An antibody Fv modelled against an Acinetobacter helix-turn-helix protein

The starting design is an antibody Fv that sits across a helix of a helix-turn-helix domain-containing protein from Acinetobacter, and across the loop and strand that follow it. All structures are predicted, and every effect on binding reflects a model's assessment of the interface rather than a measurement.

Target sequence: MKKQLSMMSDFEKQKLLNQFLHAPTEQLFPQESVAVYLQCSTNTLQRLRCVGGGMPYTKIGRTVAYKKQDVLEYQESRTVMNTAQLAS

Starting design: VH: QVQLQQSGPRLVRPSQTLSLTCAISGDSVNNSNSAWSWIRQSPSRGLEWLGRTVFLGSWQNYYAVSVKSRITVNPDTSRNQFTLQLNSVTPEDTALYYCARISADDGEGEAFHYWGQGTLVTVSS VL: QSALTQPASVSGSPGQSITISCTGTSSNIGLYGDVSWYQQHPDKAPKVLLYDDDKRASGVSSRFSGSKSGNTASLTISGLQAEDQADYHCSSPAVGNLRVFGGGTKLTVL

The two are predicted to dock like this:
Amino acid sequence: MKKQLSMMSDFEKQKLLNQFLHAPTEQLFPQESVAVYLQCSTNTLQRLRCVGGGMPYTKIGRTVAYKKQDVLEYQESRTVMNTAQLAS
Amino acid sequence: QVQLQQSGPRLVRPSQTLSLTCAISGDSVNNSNSAWSWIRQSPSRGLEWLGRTVFLGSWQNYYAVSVKSRITVNPDTSRNQFTLQLNSVTPEDTALYYCARISADDGEGEAFHYWGQGTLVTVSS
Amino acid sequence: QSALTQPASVSGSPGQSITISCTGTSSNIGLYGDVSWYQQHPDKAPKVLLYDDDKRASGVSSRFSGSKSGNTASLTISGLQAEDQADYHCSSPAVGNLRVFGGGTKLTVL
């Protein structure tokens, strides 16, 4: 049922972003919403899952889902990692 | 073509550190599409994933709970290799040790398509 | 004790089908699936058979198939052949960016 991110207009992406930003931190999101928020492709998210160094995810059936809280923590850990590398 | 070549001592005494090296050809240890793991095998435990290192803007390391307090996996970009260090070994660490690679570049899911040749390490007095 | 439970051994006759189970928990197979299966002949490194629960790796015979339900994955080998005699291992992602393996299953072809 999900439209691929590459087929979405800027308006559709903004709608995904707004839904993500206004959701509770415990809400689950598909990879397309997370990709819009992190400004990356769904292929990037798939590669992160493959190598096991990305943010936590779960599967409902065969559909990947991310908890908003985990996405936010991942983003912050990337920022903290970069700051720690410069400070040390 | 990716190849993994292992080296390291085959006999280690109890309480010492087990150190093994996995040299990589056909890929780079800092390729962000690839993760580099150590896995060991014994008759009593079968295959046991020990840990991995992966470069994702910085080095990320993940270790199995059973060995977390004793293990380090270190990448070395200048030699294009990664090492296993397992401290304070006991005879229960006797096993066949493999290095292995998972990579998005393989296009076939989260699976270990490339393995080193294996190193049988005996921990004994 | 292995994180994923496999039978220690299974046997079958040439031409028959056998199934090897791999049971985990909600912290691995039940949460992620993405089960991979490996065949290992004596003195050789494991070789991937299946990934993503049921997809065959390149060059793997269609006699090998996989499925997953809840916390349990299954490898089925149809049309059993003598060269299928080997050890079989399952693996899954686990919470905390970890991985786990099963204890392995020795398949004997009689």
């Amino acid at each position: 049922m999900k439209k691929q991110l590459s087929m979405m207009s800027d308006f559709e992406k903004q709608k995904l972003l707004n839904q993500f930003l206004h959701a509770p931190t415990e809400q689950l999101f598909p990879q397309e919403s997370v990709a819009v928020y992190l400004q990356c492709s769904t292929n990037t998210l798939q590669r992160l899952r493959c190598v096991g160094g990305g943010m936590p995810y779960t599967k409902i059936g065969r559909t990947v889902a991310y908890k908003k809280q985990d996405v936010l923590e991942y983003q912050e850990s990337r920022t903290v990692m970069n700051t720690a590398q410069l400070a040390s | 073509q990716v190849q993994l070549q292992q080296s390291g001592p085959r006999l280690v005494r109890p309480s010492q550190t087990l150190s093994l090296t996995c040299a990589i050809s056909g890929d780079s240890v800092n390729n962000s599409n690839s993760a580099w793991s150590w896995i060991r095998q014994s008759p009593s435990r079968g295959l046991e994933w020990l840990g991995r290192t992966v470069f994702l803007g910085s080095w990320q390391n993940y270790y199995a709970v059973s060995v977390k307090s004793r293990i380090t996996v270190n990448p070395d970009t200048s030699r294009n290799q990664f090492t296993l260090q397992l401290n304070s070994v006991t005879p229960e660490d006797t096993a066949l040790y493999y290095c292995a690679r998972i990579s998005a570049d393989d296009g076939e899911g989260e699976a270990f398509h490339y393995w080193g040749q294996g190193t049988l390490v005996t921990v004994s007095s | 004790q292995s994180a994923l439970t496999q039978p220690a051994s299974v046997s079958g006759s040439p031409g028959q089908s056998i199934t090897i189970s791999c049971t985990g928990t909600s912290s691995n197979i039940g949460l992620y699936g993405d089960v991979s299966w490996y065949q290992q002949h004596p003195d050789k490194a494991p070789k991937v058979l299946l990934y993503d629960d049921d997809k065959r790796a390149s060059g793997v015979s269609s006699r090998f198939s996989g499925s997953k339900s809840g916390n349990t994955a299954s490898l089925t080998i149809s049309g059993l052949q003598a060269e299928d005699q080997a050890d079989y291992h399952c693996s899954s992602p686990a919470v905390g960016n970890l991985r786990v393996f099963g204890g392995g299953t020795k398949l004997t072809v009689l």

Numbering is sequential along each chain. Binder residues are marked VH or VL, and unmarked residues belong to the target. VH covers the end of the helix, with VH Ile102, VH Ala104 and VH Glu110 around Cys50, and VH Ala35, VH Val54 and VH Leu56 around Val51. VL meets Gly52, Tyr57 to Lys59, and Arg62. Each variant is compared with the reference, the best design so far.

The first variant, VH p.Asn33Asp/VL p.Tyr32His, is predicted to be tolerated and leaves the reference unchanged. In CDR-H1, a faint contact with Arg47 becomes a salt bridge. In CDR-L1, histidine lies against Tyr57 as tyrosine does and also reaches Lys59. Contacts lost with Thr58 and Gln85 may offset these gains.

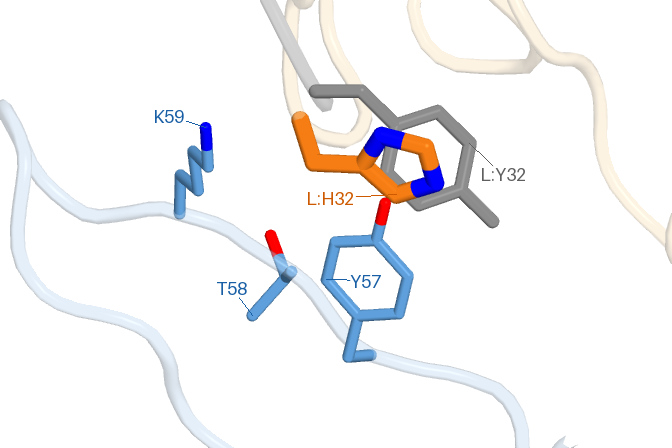
VL p.Tyr32His beside Tyr57, Thr58 and Lys59, with the old side chain gray, the new one orange and target residues blue. These views use one predicted model apiece and draw its polar contacts as dashes; a bond that most other predictions lack is treated as absent in the text.

VH p.Val54Gln/VL p.Pro93Leu ranks far worse. The CDR-H2 valine rests on Val51, the CDR-L3 proline has no stable target contact, and the variant cannot be placed reliably. A polar group may spoil a hydrophobic contact, or losing proline may reshape CDR-L3.

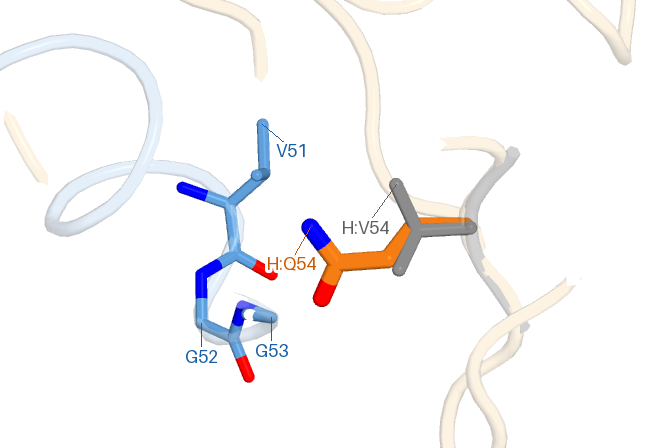
VH p.Val54Gln laid onto the reference pose, near Val51, Gly52 and Gly53.

VL p.Leu31Gln is favored by the calculation and becomes the reference. In CDR-L1, leucine lies against Thr58, whereas glutamine hydrogen-bonds to the Tyr57 backbone; both keep a main-chain bond with Lys59. An amide probably suits the exposed backbone beside this strand. CDR-H1 also gains contacts with Arg47, while CDR-H2 loses a bond to Gln85.

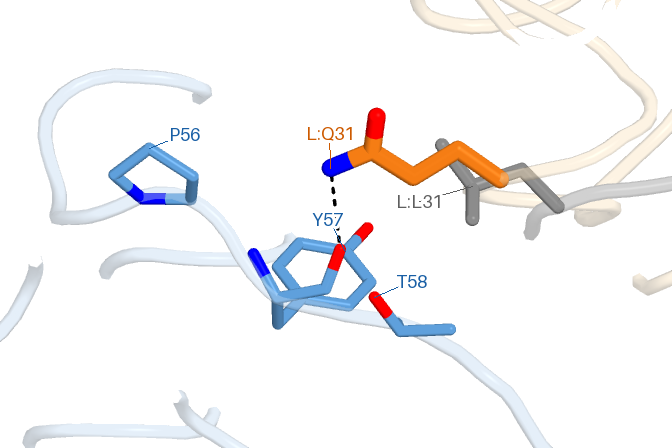
VL p.Leu31Gln beside Pro56, Tyr57 and Thr58.

At the next position, VL p.Tyr32Gly is predicted to be severely damaging. The packing against Tyr57 disappears and the Fv adopts another pose, with glycine only grazing Met1 and Lys3. The aromatic ring may therefore help orient the binder.

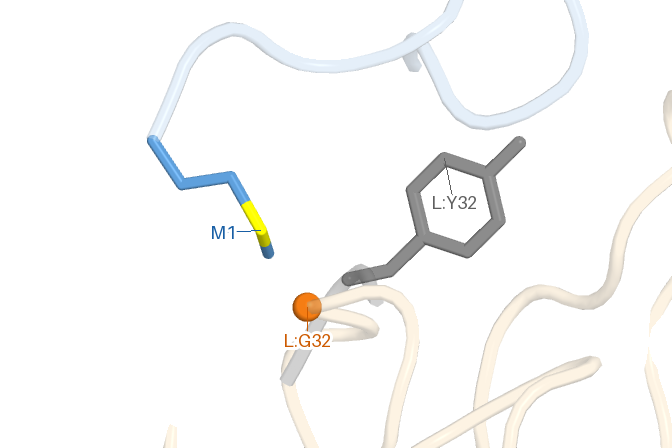
VL p.Tyr32Gly near Met1, with the old binder laid onto the new pose.

VH p.Ser58Tyr ranks level with the reference and is not retained. The CDR-H2 serine contacts Gln85, and tyrosine extends this to Arg78 and Met81. Extra packing here appears to add little.

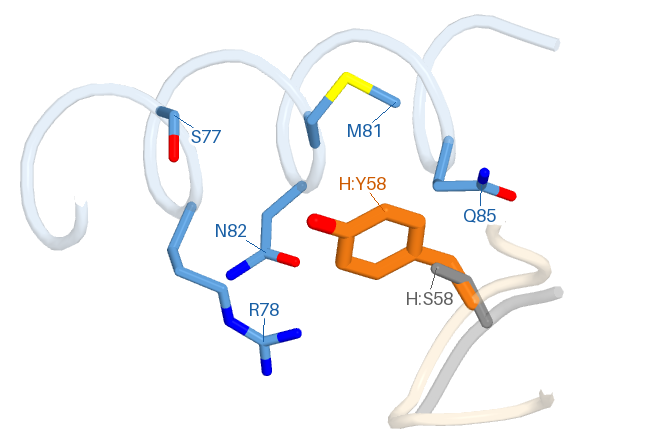
VH p.Ser58Tyr with Arg78, Met81 and Gln85.

The calculation is also indifferent to VH p.Ser32Gly, which is not kept. This CDR-H1 position loses its backbone hydrogen bond to Arg47 and merely brushes Val51, suggesting that the bond is dispensable.

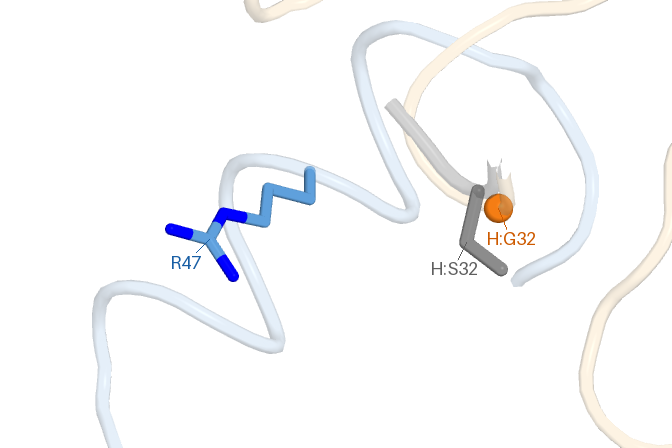
VH p.Ser32Gly beside Arg47.

VH p.Ser32Gly/p.Asp106Lys is predicted to be tolerated, and the reference stands. Here glycine preserves the backbone bond to Arg47. Neither residue at VH position 106, in CDR-H3, touches the target consistently, which may explain why reversing the charge matters little.

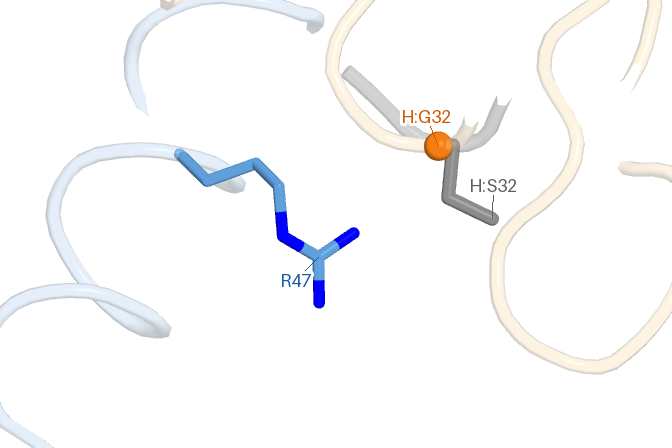
VH p.Ser32Gly in the double variant, beside Arg47.

VH p.Ser32Glu/p.Ser34Trp is strongly disfavored. In the reference, the first serine bonds to Arg47 through its backbone and the second skims Val51; the variant has no dependable pose. Larger side chains may crowd CDR-H1 against the helix, although neither mutation can be blamed alone.

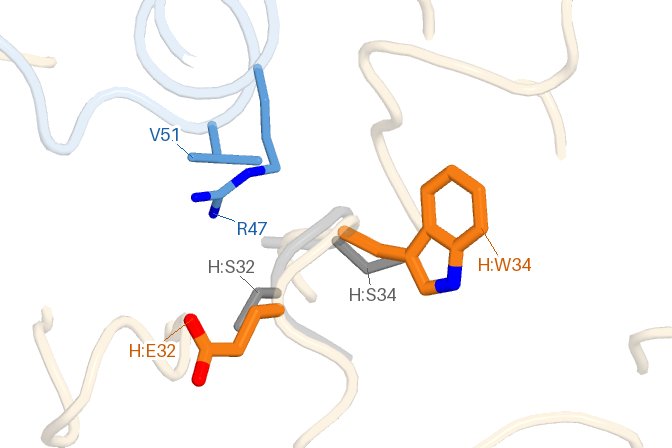
VH p.Ser32Glu/p.Ser34Trp with Arg47 and Val51.

VH p.Ala35Leu, in the same loop, ranks much worse. Alanine sets its methyl group against Val51, and with leucine no convincing complex emerges. As both are hydrophobic, lack of room is the likely cause.

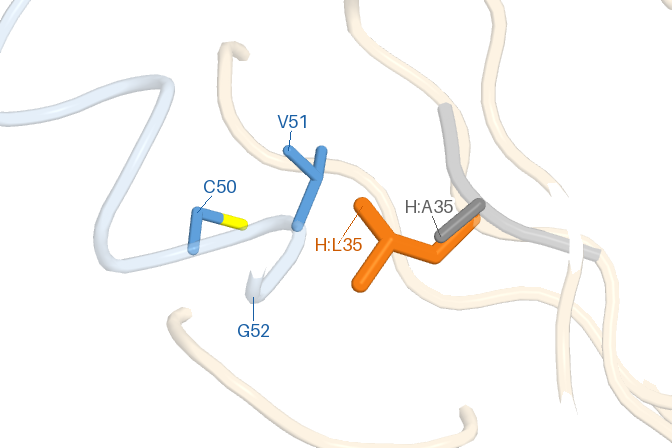
VH p.Ala35Leu laid onto the reference pose, near Cys50, Val51 and Gly52.

In CDR-L3, VL p.Asn97Gln is predicted to be highly damaging. Asparagine lies along Gly52 and Gly53 and hydrogen-bonds to the Gly54 backbone. Glutamine loses only the Gly52 contact. Its extra methylene may fit the glycine loop poorly, but the contacts do not explain so large an effect.

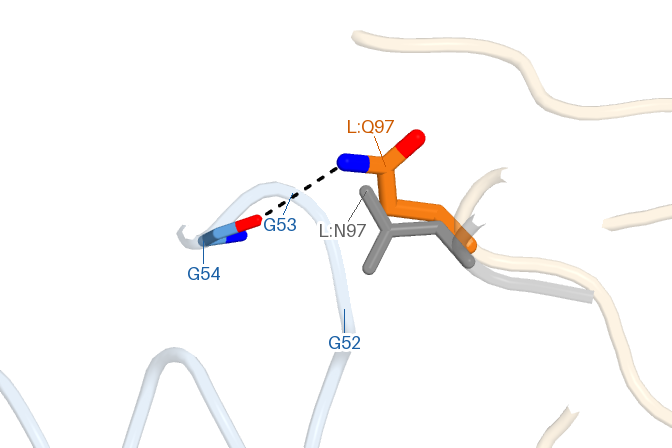
VL p.Asn97Gln against Gly52, Gly53 and Gly54.

VL p.Tyr32Thr/p.Asn97Arg ranks worse. Threonine scarcely reaches Tyr57, and arginine keeps the Gly54 bond but leaves Gly53. The bond from VL Gln31 to Tyr57 and the CDR-H1 contacts with Arg47 also go. Either the missing ring or the longer CDR-L3 side chain could be responsible.

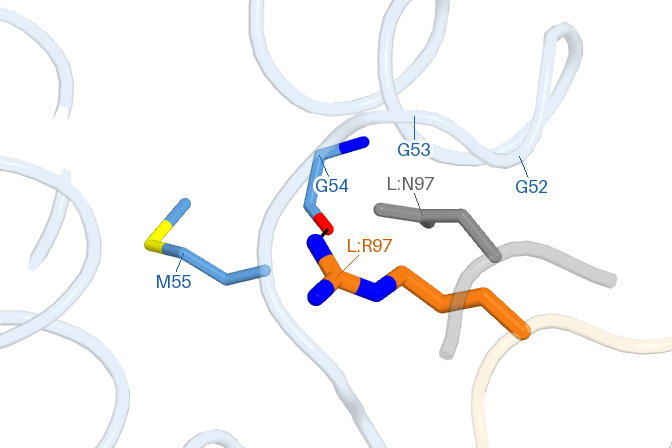
VL p.Asn97Arg along Gly52 to Met55.

VH p.Glu110Phe is predicted to be advantageous and is carried forward. In CDR-H3, glutamate contacts Cys50, whereas phenylalanine covers both Arg49 and Cys50. An uncharged side chain is plausibly easier to bury beside cysteine than a carboxylate. Elsewhere, VL Asp52 gains a salt bridge with Lys59 and VH Ser32 loses its bond to Arg47.

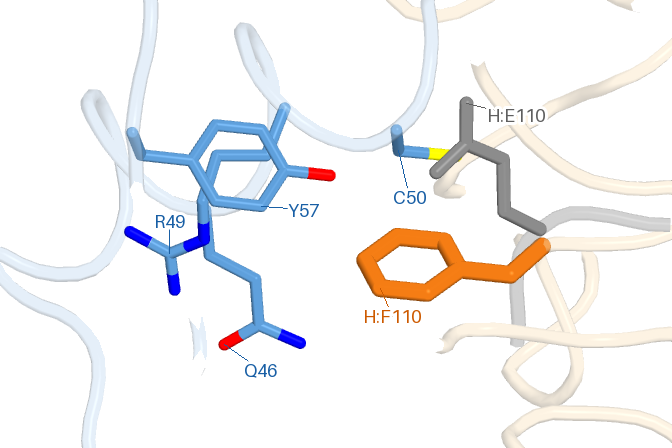
VH p.Glu110Phe with Gln46, Arg49, Cys50 and Tyr57.

VH p.Phe110Thr/VL p.Val95Ser ranks better still, and both mutations enter the reference. Threonine keeps only the Cys50 contact, the VH Ser32 bond returns, and the new salt bridge goes. Neither valine nor serine at the CDR-L3 position engages the target steadily. The ring thus seems unnecessary, but the contacts do not clearly explain the gain, and neither mutation can take sole credit.

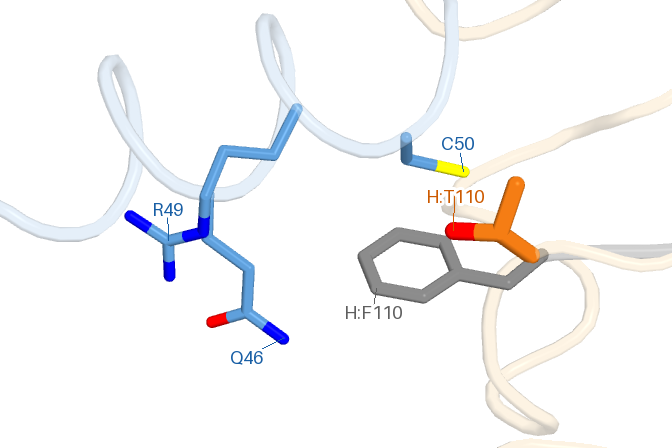
VH p.Phe110Thr with Gln46, Arg49 and Cys50.

The calculation disfavors VH p.Val54Leu/p.Ser103Ile. Leucine still meets Val51, and the CDR-H3 isoleucine, like serine, hardly reaches Cys50. The contacts offer no clear cause, though added bulk near the helix end may be unwelcome.

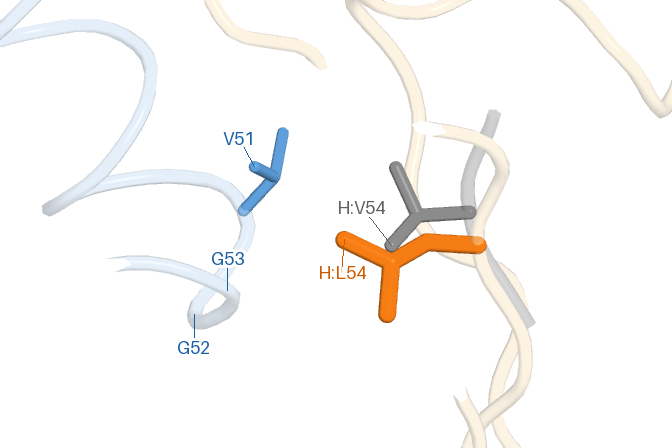
VH p.Val54Leu near Val51, Gly52 and Gly53.

VH p.Leu56Phe/VL p.Asp34Glu is predicted to be damaging. The CDR-H2 leucine spans Leu48, Val51 and Gly53, whereas phenylalanine shifts to Thr44 and Leu48. In CDR-L1, glutamate preserves the salt bridge with Lys59 and adds a hydrogen bond to Tyr57. Reduced cover of Val51 and Gly53 is a plausible cost, but the two effects are not separated.

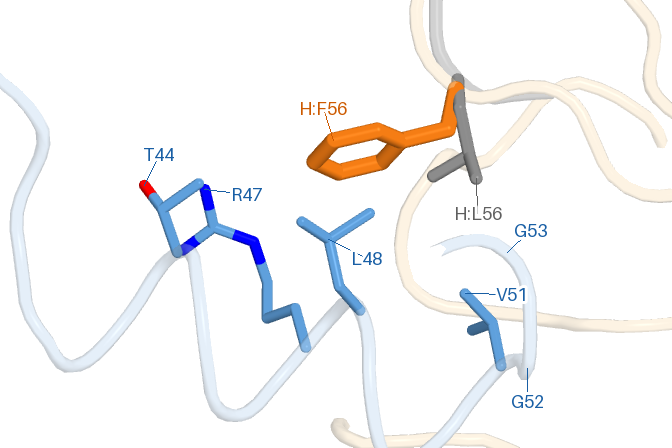
VH p.Leu56Phe among Thr44, Leu48, Val51 and Gly53.

With VH p.Ser58Thr the ranking is essentially unchanged, and the reference stays. A marginal contact with Met81 becomes packing against Met81 and Gln85. As with tyrosine, more contact with this patch brings no evident benefit.

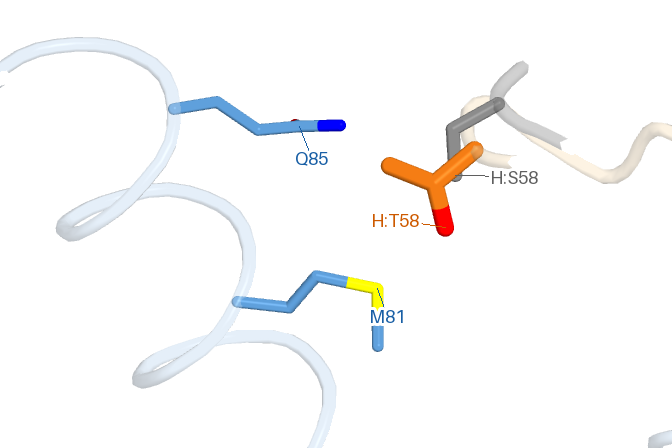
VH p.Ser58Thr beside Met81 and Gln85.

VL p.Asn97Asp ranks worse. Asparagine in this reference bonds to the backbones of both Gly53 and Gly54. Aspartate loses the Gly54 bond and the packing on Gly53, and the Lys59 salt bridge passes from VL Asp34 to VL Asp52. A carboxylate cannot donate hydrogen bonds as an amide does, so, taken with glutamine and arginine, the result suggests a need for both short length and a donor.

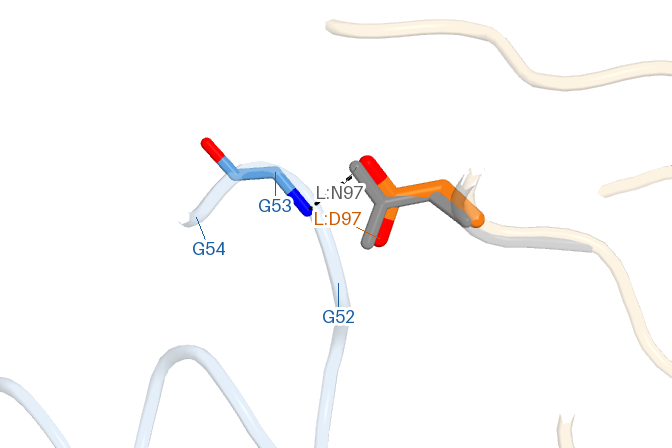
VL p.Asn97Asp against Gly52, Gly53 and Gly54.

VH p.Gly109Val is predicted to be tolerated but is not adopted. Both residues only graze Cys50 from CDR-H3, so the added side chain probably has room yet little to grip. Contacts shift elsewhere without net effect.

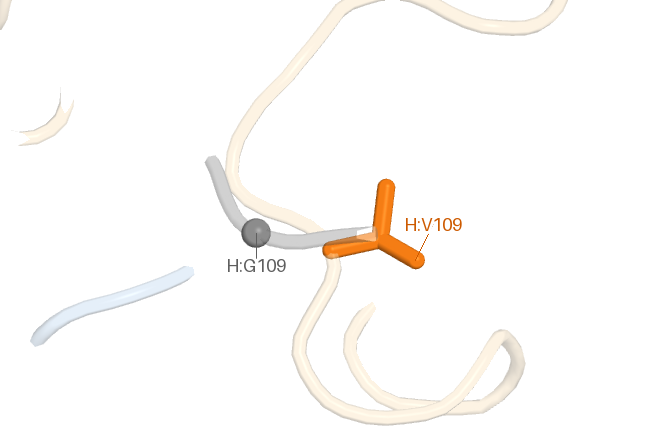
VH p.Gly109Val, with no target residue close enough to be drawn.

The best design overall ranks far better than the start and has a confidently predicted interface. It carries VH p.Glu110Thr/VL p.Leu31Gln/VL p.Val95Ser.

Final design: VH: QVQLQQSGPRLVRPSQTLSLTCAISGDSVNNSNSAWSWIRQSPSRGLEWLGRTVFLGSWQNYYAVSVKSRITVNPDTSRNQFTLQLNSVTPEDTALYYCARISADDGEGTAFHYWGQGTLVTVSS VL: QSALTQPASVSGSPGQSITISCTGTSSNIGQYGDVSWYQQHPDKAPKVLLYDDDKRASGVSSRFSGSKSGNTASLTISGLQAEDQADYHCSSPASGNLRVFGGGTKLTVL

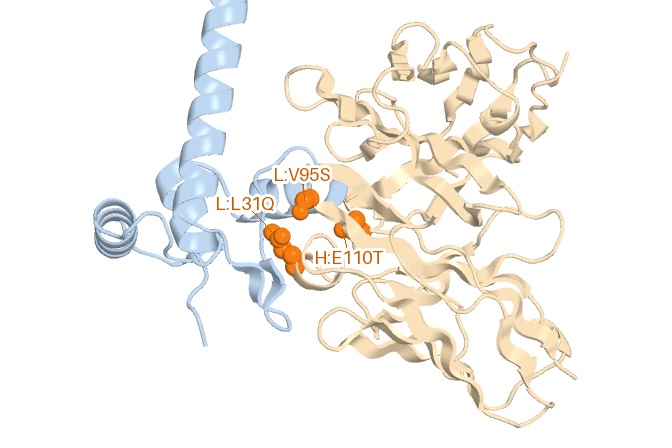
The final complex, with the target pale blue, the binder pale orange and side chains that differ from the start as orange spheres.

The predictions favor a binder that encloses Cys50 and Val51 with closely fitting, mostly aliphatic side chains: VH Ala35, VH Val54, VH Leu56, VH Ile102 and VH Ala104. At VH position 110 they prefer an uncharged residue to glutamate, with threonine ranking best when paired with VL Ser95. Exposed target backbone is best met by amides, VL Asn97 at the glycine loop and VL Gln31 at Tyr57, alongside an aromatic ring at VL position 32. VL Asp34 and VL Asp54 pair with Lys59 and Arg62, although their contributions are not isolated.

The calculation disfavors enlarging VH Ala35, removing the ring of VL Tyr32, and lengthening or charging VL Asn97. Paired mutations also caution against more bulk at VH positions 34, 54 and 56. Reaching further toward Met81 and Gln85 is tolerated but brings no predicted gain in binding.